# Reshaping a minibinder against a DUF3368 domain protein

The target is a DUF3368 domain-containing protein from Acidithiobacillus sulfuriphilus.

Target sequence: MLVADSGPLIALARLELLRESRSCFHALWVPEVVYVEVTRKGELADARMLKAAAAAGVFEVIADIPTTVDAVSSYGLDPGETLAIALALQEHAAVLIDERKGRMASQALGLDVIGTLGMLALLKERGLLARIAIPVERLMAGGYYLPEALVDQLLRRFGER

Starting minibinder: EDEEELYKEIAEKSLEYYERKLEEFEEKAKSGKDKDDLKEALLIFIIDYEANKEDDEDSGFSKELLDKIFKIFFAFFANRQLR

Predicted complex (target, then binder):
Amino acid sequence: MLVADSGPLIALARLELLRESRSCFHALWVPEVVYVEVTRKGELADARMLKAAAAAGVFEVIADIPTTVDAVSSYGLDPGETLAIALALQEHAAVLIDERKGRMASQALGLDVIGTLGMLALLKERGLLARIAIPVERLMAGGYYLPEALVDQLLRRFGER
Amino acid sequence: EDEEELYKEIAEKSLEYYERKLEEFEEKAKSGKDKDDLKEALLIFIIDYEANKEDDEDSGFSKELLDKIFKIFFAFFANRQLR
């Protein structure tokens, strides 16, 4: 089980890798607050892709507020990260989060965390992605922030740089 | 303020998480079981550690911990997958 925050969800949708990413887990869950953020407050193209993915069953939108939300609320995270972490804590799932504060909070609560770059590495390791460099270049060209030092280290480790 | 204390507490617990996971990786590596699952978990763990390390010298992340992580990785997976 994997619960997604908005940033990585948008990134994987733009790369057309949501189905492949979903296939690595039993389910992909998206808190309703995250879904509303990316479909009503985000770019129109992103909204169309994510609405189509939800309709196709690639991920499930979870409207219920986890009982664990109070335990997470003191960490000072945005609502999307708070609900994603709280849901993952309640359901014993991993979280998909790129922002450092959210990743550290997840780990402090005992959750496994993965980011967009980690997902790309997993996809390549499973043979679902031939090159990491190509999707990374597409994300950065489209304005998605990825730490260049981390990108460089990852590409070197996979022999792509 | 309370934010500084909260951040320090989170960083301490995050470091404890990495130390605990590293012990788990060492034990699984010695046993030789579930090699494919261990490889994927270690890969994700390394990427996450590198992402956290570069922006926070006060978090307690150290070169010693990183060196230990790579020793486990190279002992088990020896460039077959990372080149």
């Amino acid at each position: 089980m994997l619960v997604a925050d908005s940033g990585p969800l948008i990134a994987l949708a733009r790369l057309e890798l949501l189905r492949e990413s979903r296939s690595c887990f039993h389910a992909l869950w998206v808190p309703e607050v995250v879904y509303v953020e990316v479909t009503r407050k985000g770019e129109l193209a992103d909204a169309r892709m994510l609405k189509a993915a939800a309709a196709a069953g690639v991920f499930e939108v979870i409207a219920d507020i986890p009982t664990t939300v109070d335990a997470v609320s003191s960490y000072g995270l945005d609502p999307g990260e708070t609900l994603a972490i709280a849901l993952a804590l309640q359901e014993h799932a991993a979280v998909l989060i790129d922002e450092r504060k959210g990743r550290m909070a997840s780990q402090a609560l005992g959750l496994d965390v993965i980011g967009t770059l980690g997902m790309l590495a997993l996809l390549k390791e499973r043979g679902l992605l031939a090159r990491i460099a190509i999707p990374v270049e597409r994300l950065m060209a489209g304005g998605y922030y990825l730490p260049e030092a981390l990108v460089d280290q990852l590409l070197r480790r996979f022999g792509e740089r | 303020e309370d934010e500084e204390e909260l951040y320090k507490e989170i960083a301490e617990k995050s470091l404890e998480y990495y130390e605990r996971k590293l012990e788990e990786f060492e034990e699984k590596a010695k046993s030789g079981k579930d090699k494919d699952d261990l490889k994927e978990a270690l890969l994700i763990f390394i990427i996450d550690y590198e992402a956290n390390k570069e922006d926070d010298e006060d978090s307690g992340f150290s070169k010693e911990l990183l060196d230990k992580i790579f020793k486990i990785f190279f002992a088990f997976f020896a460039n077959r997958q990372l080149r």

Every structure and every effect on binding described here is a computer prediction, not a measurement.

## Step 1: S14F+Y18T

S14F+Y18T is predicted to bind worse than the starting design. Both original residues sit on the binder's first helix and hydrogen-bond to the target's Q107. Phenylalanine has no hydroxyl to offer and threonine has much less reach than tyrosine, but the variant cannot be placed reliably, so the cause remains a guess.

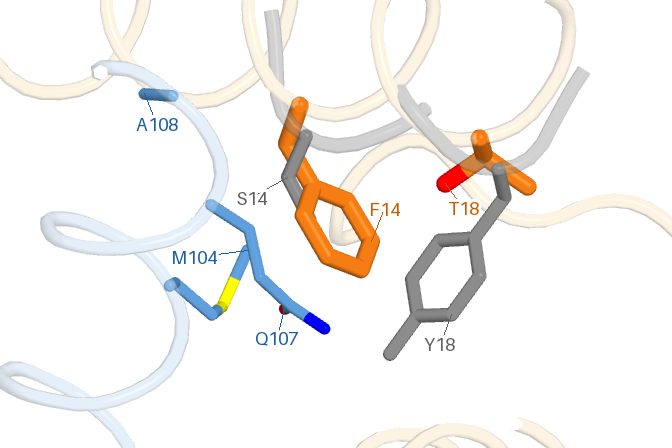
S14F+Y18T near the target's M104, Q107 and A108, with old side chains gray, new ones orange and target residues blue. Here and below, any dashes link polar atoms that lie close in one sampled model; the discussion ignores those that don't recur across predictions.

## Step 2: S14T+I44V

S14T+I44V is expected to make little difference, and the starting design remains the running best. T14 trades serine's hydrogen bond to the target's Q107 for one to the backbone of M104, while still leaning on Q107. On the second helix, V44 meets the target's I114 just as isoleucine does.

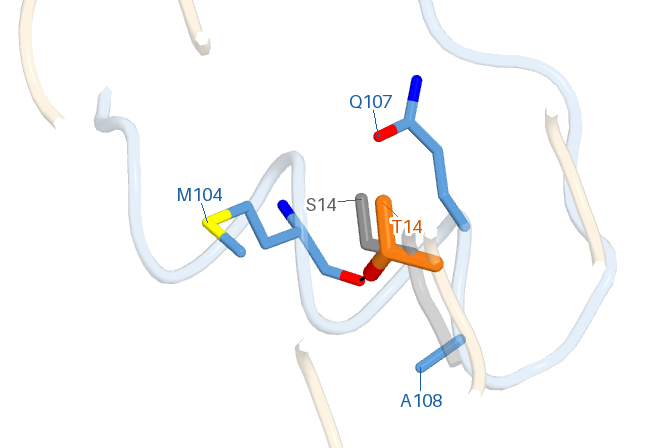
S14T beside the target's M104, Q107 and A108.

## Step 3: A11V+K39F

A11V+K39F is expected to help and becomes the running best. A11 only grazes the target's M104, whereas valine rests against it. The binder's F61 also reaches that methionine, as its Y7 slips off. On the second helix, F39 gives up lysine's salt bridge to the target's E125 and lies against that residue instead. Added nonpolar contact plausibly outweighs the lost charge pair, though either replacement could be responsible.

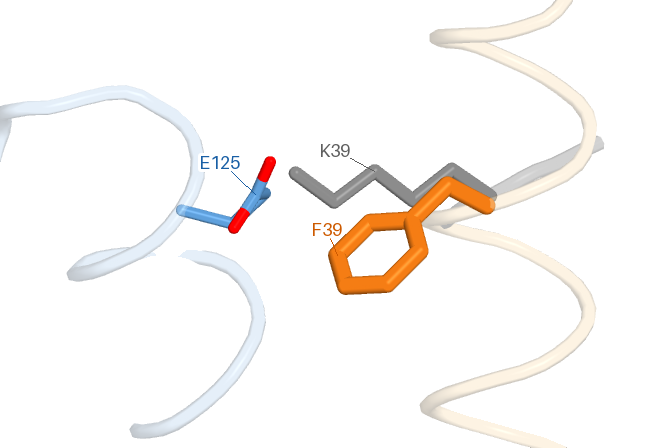
K39F beside the target's E125.

## Step 4: E54K+F73L

With E54K+F73L, the design is predicted to bind worse than the running best. E54, on the second helix, hardly reaches the target's P147, while lysine puts a positive charge against the target's R100. On the third helix, L73 loses phenylalanine's contact with the target's R157, and the binder's F61 leaves M104. Repulsion and lost packing could both contribute.

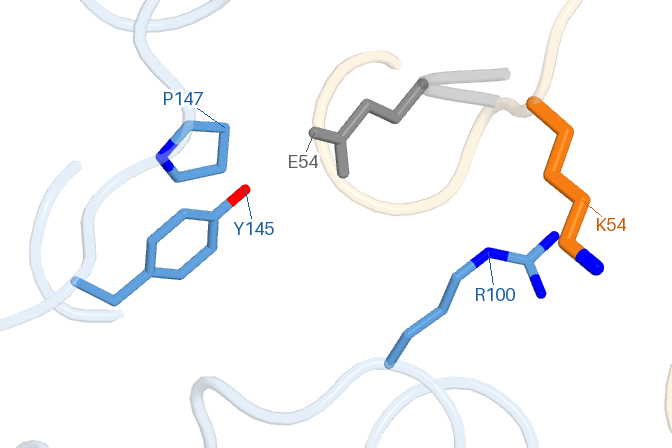
E54K with the target's R100, Y145 and P147.

## Step 5: R20P

R20P is expected to hurt badly. R20 only brushes the target's G110, so there is little direct contact to lose. Proline lacks the backbone NH a helix needs and probably distorts the first helix, although no dependable model of this complex emerges.

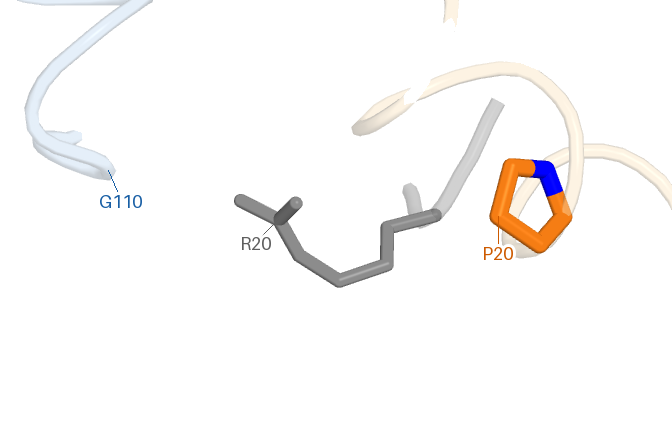
R20P near the target's G110.

## Step 6: A51H

A51H is predicted to bind better and is carried forward. Alanine, on the second helix, falls just short of the target's R100, R103 and L150. Histidine spans the gap, hydrogen-bonding to R103 and resting against both R103 and L150. A polar ring seems well suited to a spot bordered by an arginine and a leucine. Elsewhere, the binder's Y17 picks up the target's L111, and its terminal R83 forms backbone hydrogen bonds with E125.

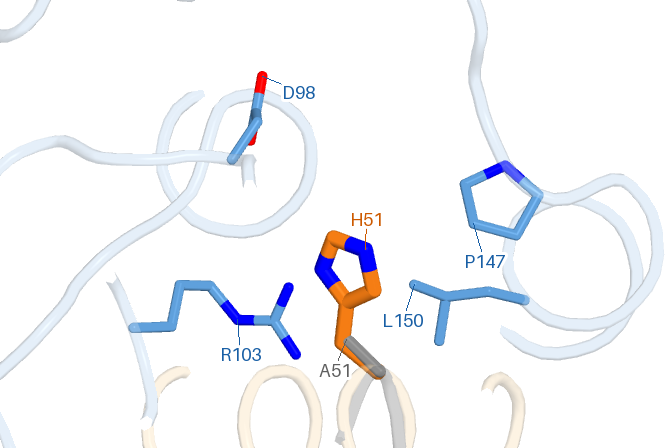
A51H among the target's D98, R103, P147 and L150.

## Step 7: F70P

F70P is predicted to bind far worse. F70 lies against the target's R157, and proline makes no lasting contact. The binder's F73 steps in, but its E50 loses the salt bridge to R157 and its Y17 lets go of the target's G110 and L111. Such scattered losses suggest that proline in the third helix unsettles the whole bundle.

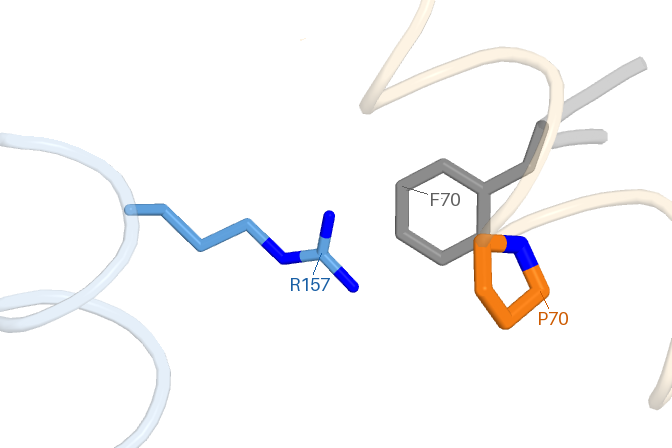
F70P beside the target's R157.

## Step 8: Y7M

Y7M is expected to be roughly neutral and is not kept. In this comparison, Y7 on the first helix hydrogen-bonds to the target's R100 and is in touch with M104. Methionine retains only the M104 contact, which the binder's S14 now shares. The tyrosine's hydrogen bond appears dispensable.

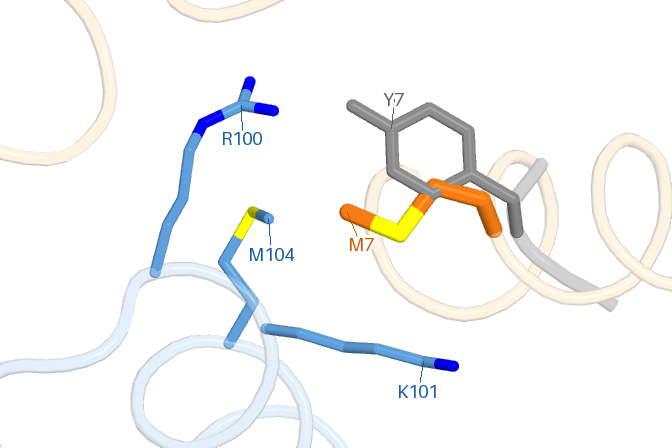
Y7M with the target's R100, K101 and M104.

## Step 9: D48E+F61L

D48E+F61L leaves predicted binding about where it is, so the running best stands. D48, on the second helix, forms a salt bridge with the target's R103 and a hydrogen bond with Q107. Glutamate keeps the bridge, drops Q107, and extends to V113, I114 and the backbone of G115. In the binder's loop, L61 loses phenylalanine's hold on the target's M104. Gains and losses may cancel, or neither may matter much.

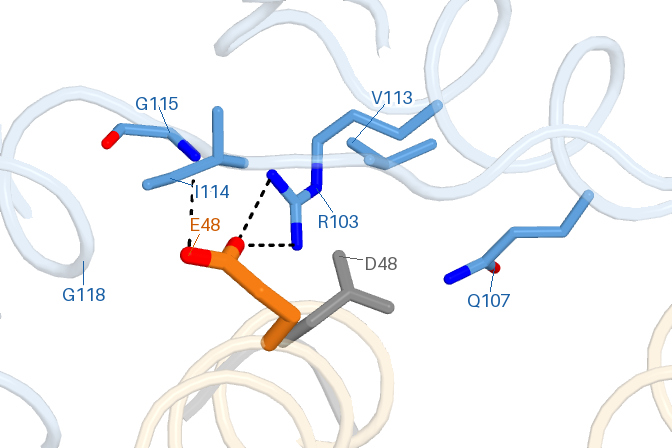
D48E among the target's R103, Q107, V113, I114, G115 and G118.

## Step 10: E54R+D55E

E54R+D55E is expected to hurt. E54 skims the target's P147 and A149, and arginine merely skims Y145 instead. E55 lies against the target's R100 as aspartate does. The contacts explain little, though a positive charge near the target's R100 and R103 may be unwelcome, as with lysine in step 4.

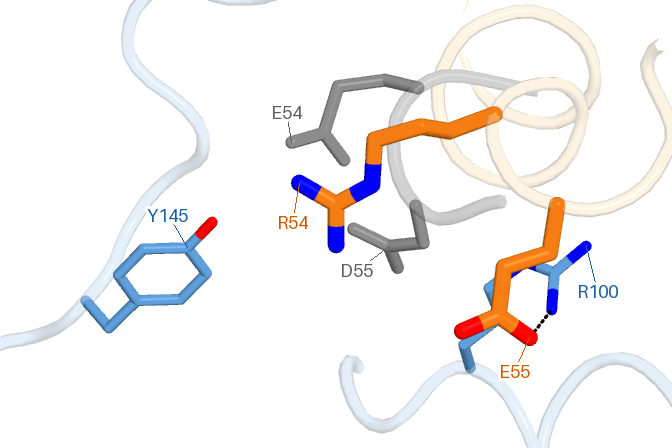
E54R+D55E near the target's R100 and Y145, with the old binder overlaid on the new pose.

## Step 11: K21Y+N52M

Predicted binding is much worse with K21Y+N52M. K21, on the first helix, forms a salt bridge with the target's D112, and N52, on the second, hydrogen-bonds to R103 and Q107. Tyrosine lacks the charge and methionine lacks the amide. Either loss could matter, and the variant's placement is too uncertain to tell them apart.

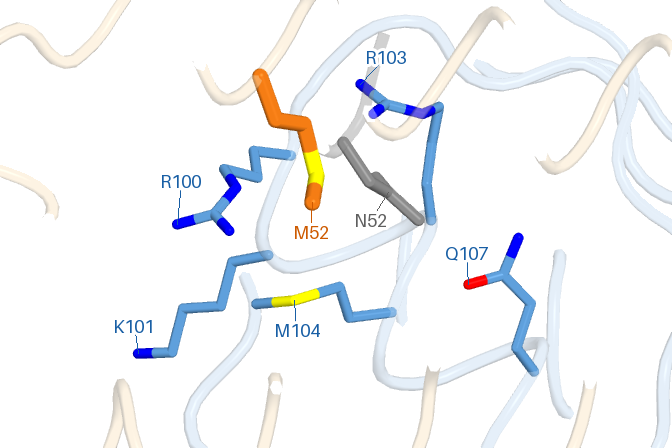
N52M overlaid on the earlier design's pose, with the target's R100, K101, R103, M104 and Q107.

## Step 12: N52T+S59Q

N52T+S59Q is predicted to bind worse. Threonine preserves asparagine's hydrogen bonds to the target's R103 and Q107 and adds contact with M104, while Q59 loses serine's faint loop contact with R100. Farther off, the binder's Y17 gains a hydrogen bond to the target's L111 backbone, but its L6 leaves Y75 and its R83 loosens from E125. The local contacts do not explain the decline, which may reflect a small shift in seating.

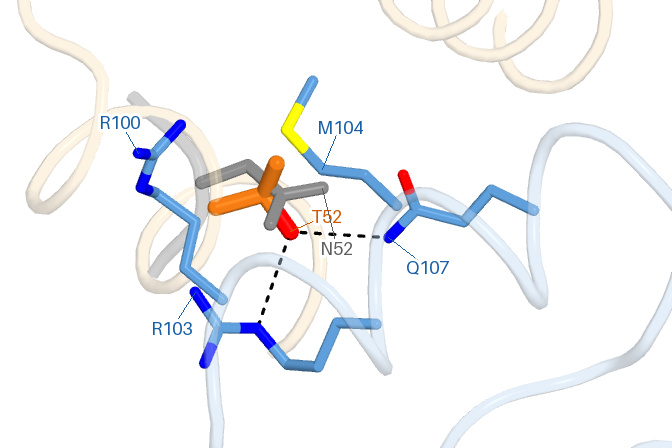
N52T with the target's R100, R103, M104 and Q107.

## Step 13: Y18H+D48S

Y18H+D48S is expected to help, giving a new running best. H18 stays against the target's Q107 without tyrosine's hydrogen bond. S48 keeps its own bond to Q107 but gives up the salt bridge to R103. Meanwhile, the binder's Y17 bonds to the target's L111 backbone and its N52 settles against M104. Smaller side chains may let the helices seat better around Q107, but neither replacement is tested alone.

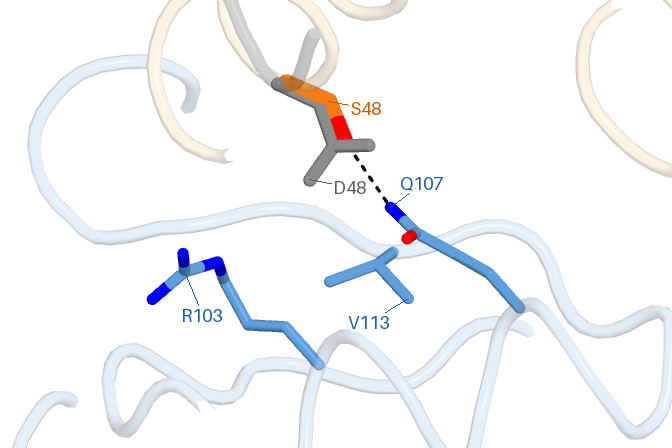
D48S with the target's R103, Q107 and V113.

## Step 14: N52Y+R80N

N52Y+R80N is expected to hurt severely, and no convincing arrangement of the complex is found. N52 is tucked among the target's R103, M104 and Q107, where a tyrosine ring may not fit. Near the binder's C-terminus, R80N also removes the charge that pairs with the target's E125, so position 52 need not be the only cause.

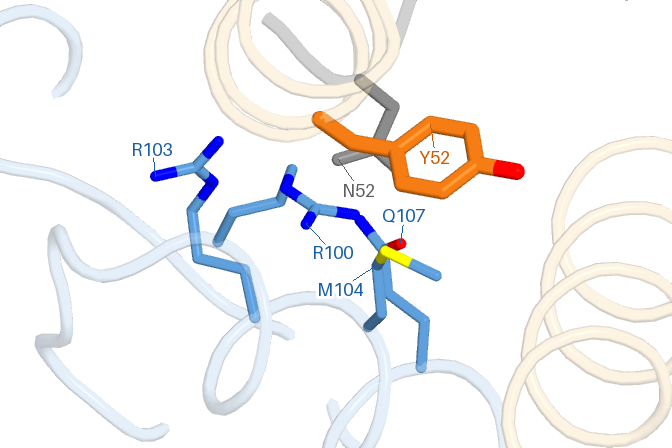
N52Y with the target's R100, R103, M104 and Q107.

## Step 15: I47V

I47V has essentially no predicted effect and is left behind. Isoleucine, in the middle of the second helix, contacts the target's G118 and L154. Valine keeps G118 and exchanges L154 for L117, while the binder's L43 gains contact with A121. This nonpolar patch apparently accepts either branched side chain.

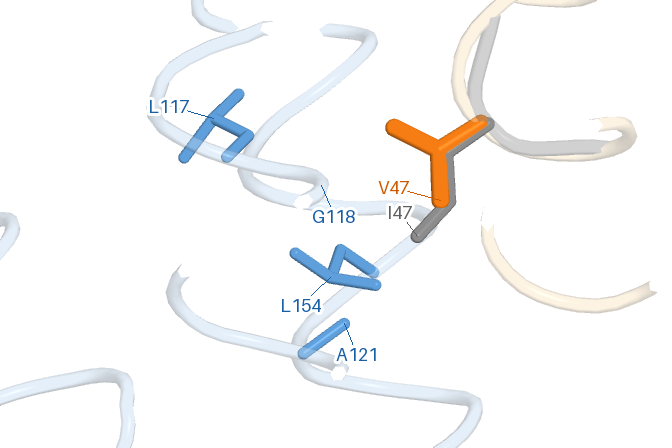
I47V among the target's L117, G118, A121 and L154.

## Step 16: E54I+D55E

E54I+D55E is predicted to bind better and becomes the running best. Glutamate at 54 scarcely reaches the target's P147 and A149, whereas isoleucine nestles against A149 and L150. E55 keeps the salt bridge that D55 now makes with the target's R103, but leaves R100. The binder's D56 gains contact with R100 and its Y7 with M104, while its F70 leaves R157. Since D55E also appears in step 10, the nonpolar residue at 54 is the likelier source of the gain, although the two backgrounds differ.

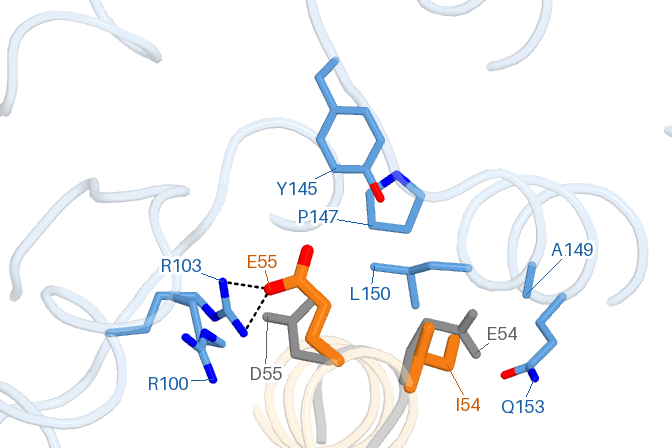
E54I+D55E with the target's R100, R103, Y145, P147, A149, L150 and Q153.

## The final design and what the target favors

The best design overall comes from step 16 and carries A11V+Y18H+K39F+D48S+A51H+E54I+D55E. It is predicted to bind far better than the start, with a confidently modelled interface.

Final sequence: EDEEELYKEIVEKSLEYHERKLEEFEEKAKSGKDKDDLFEALLIFIISYEHNKIEDEDSGFSKELLDKIFKIFFAFFANRQLR

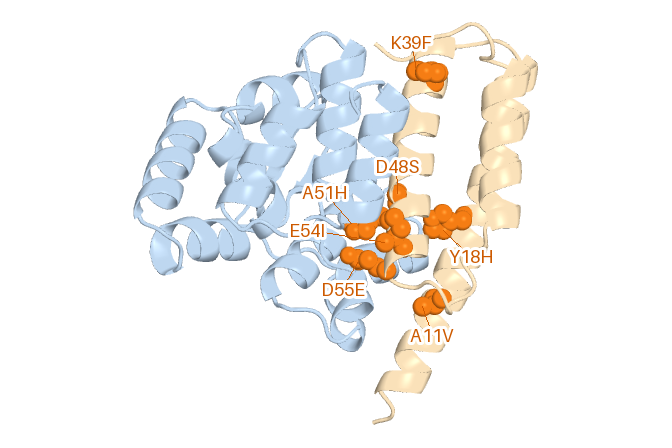
The final complex, with the target pale blue, the binder pale orange and side chains that differ from the start as orange spheres.

The predictions favor a binder whose first two helices cover the target's nonpolar patches. The binder's L6, Y7, I10, V11 and F61 surround the target's Y75 and M104, with methionine also tolerated at 7. Its L43, I44 and I47 cover the surface formed by I114, G118, A121, L122, L154 and F158, and valine serves at 44 or 47. The favored design adds an aromatic ring at binder position 39 and an aliphatic side chain at 54.

Around the target's R103 and Q107, compact polar residues fare best: the binder's S14, H18, S48, N52 and H51, the only one shown to improve the prediction on its own. Salt bridges ring this core, joining the binder's K21, E40, E50, E55 and D56 to the target's D112, R126, R157, R103 and R100, respectively. Not every charge pair is needed, since those at binder positions 39 and 48 disappear in improved designs.

Above all, the predictions argue against proline within the binder's helices, even where contact is sparse. On the weaker evidence of paired replacements, they also disfavor positive charge at 54, a bulky residue at 14 and replacing N52, especially with something larger.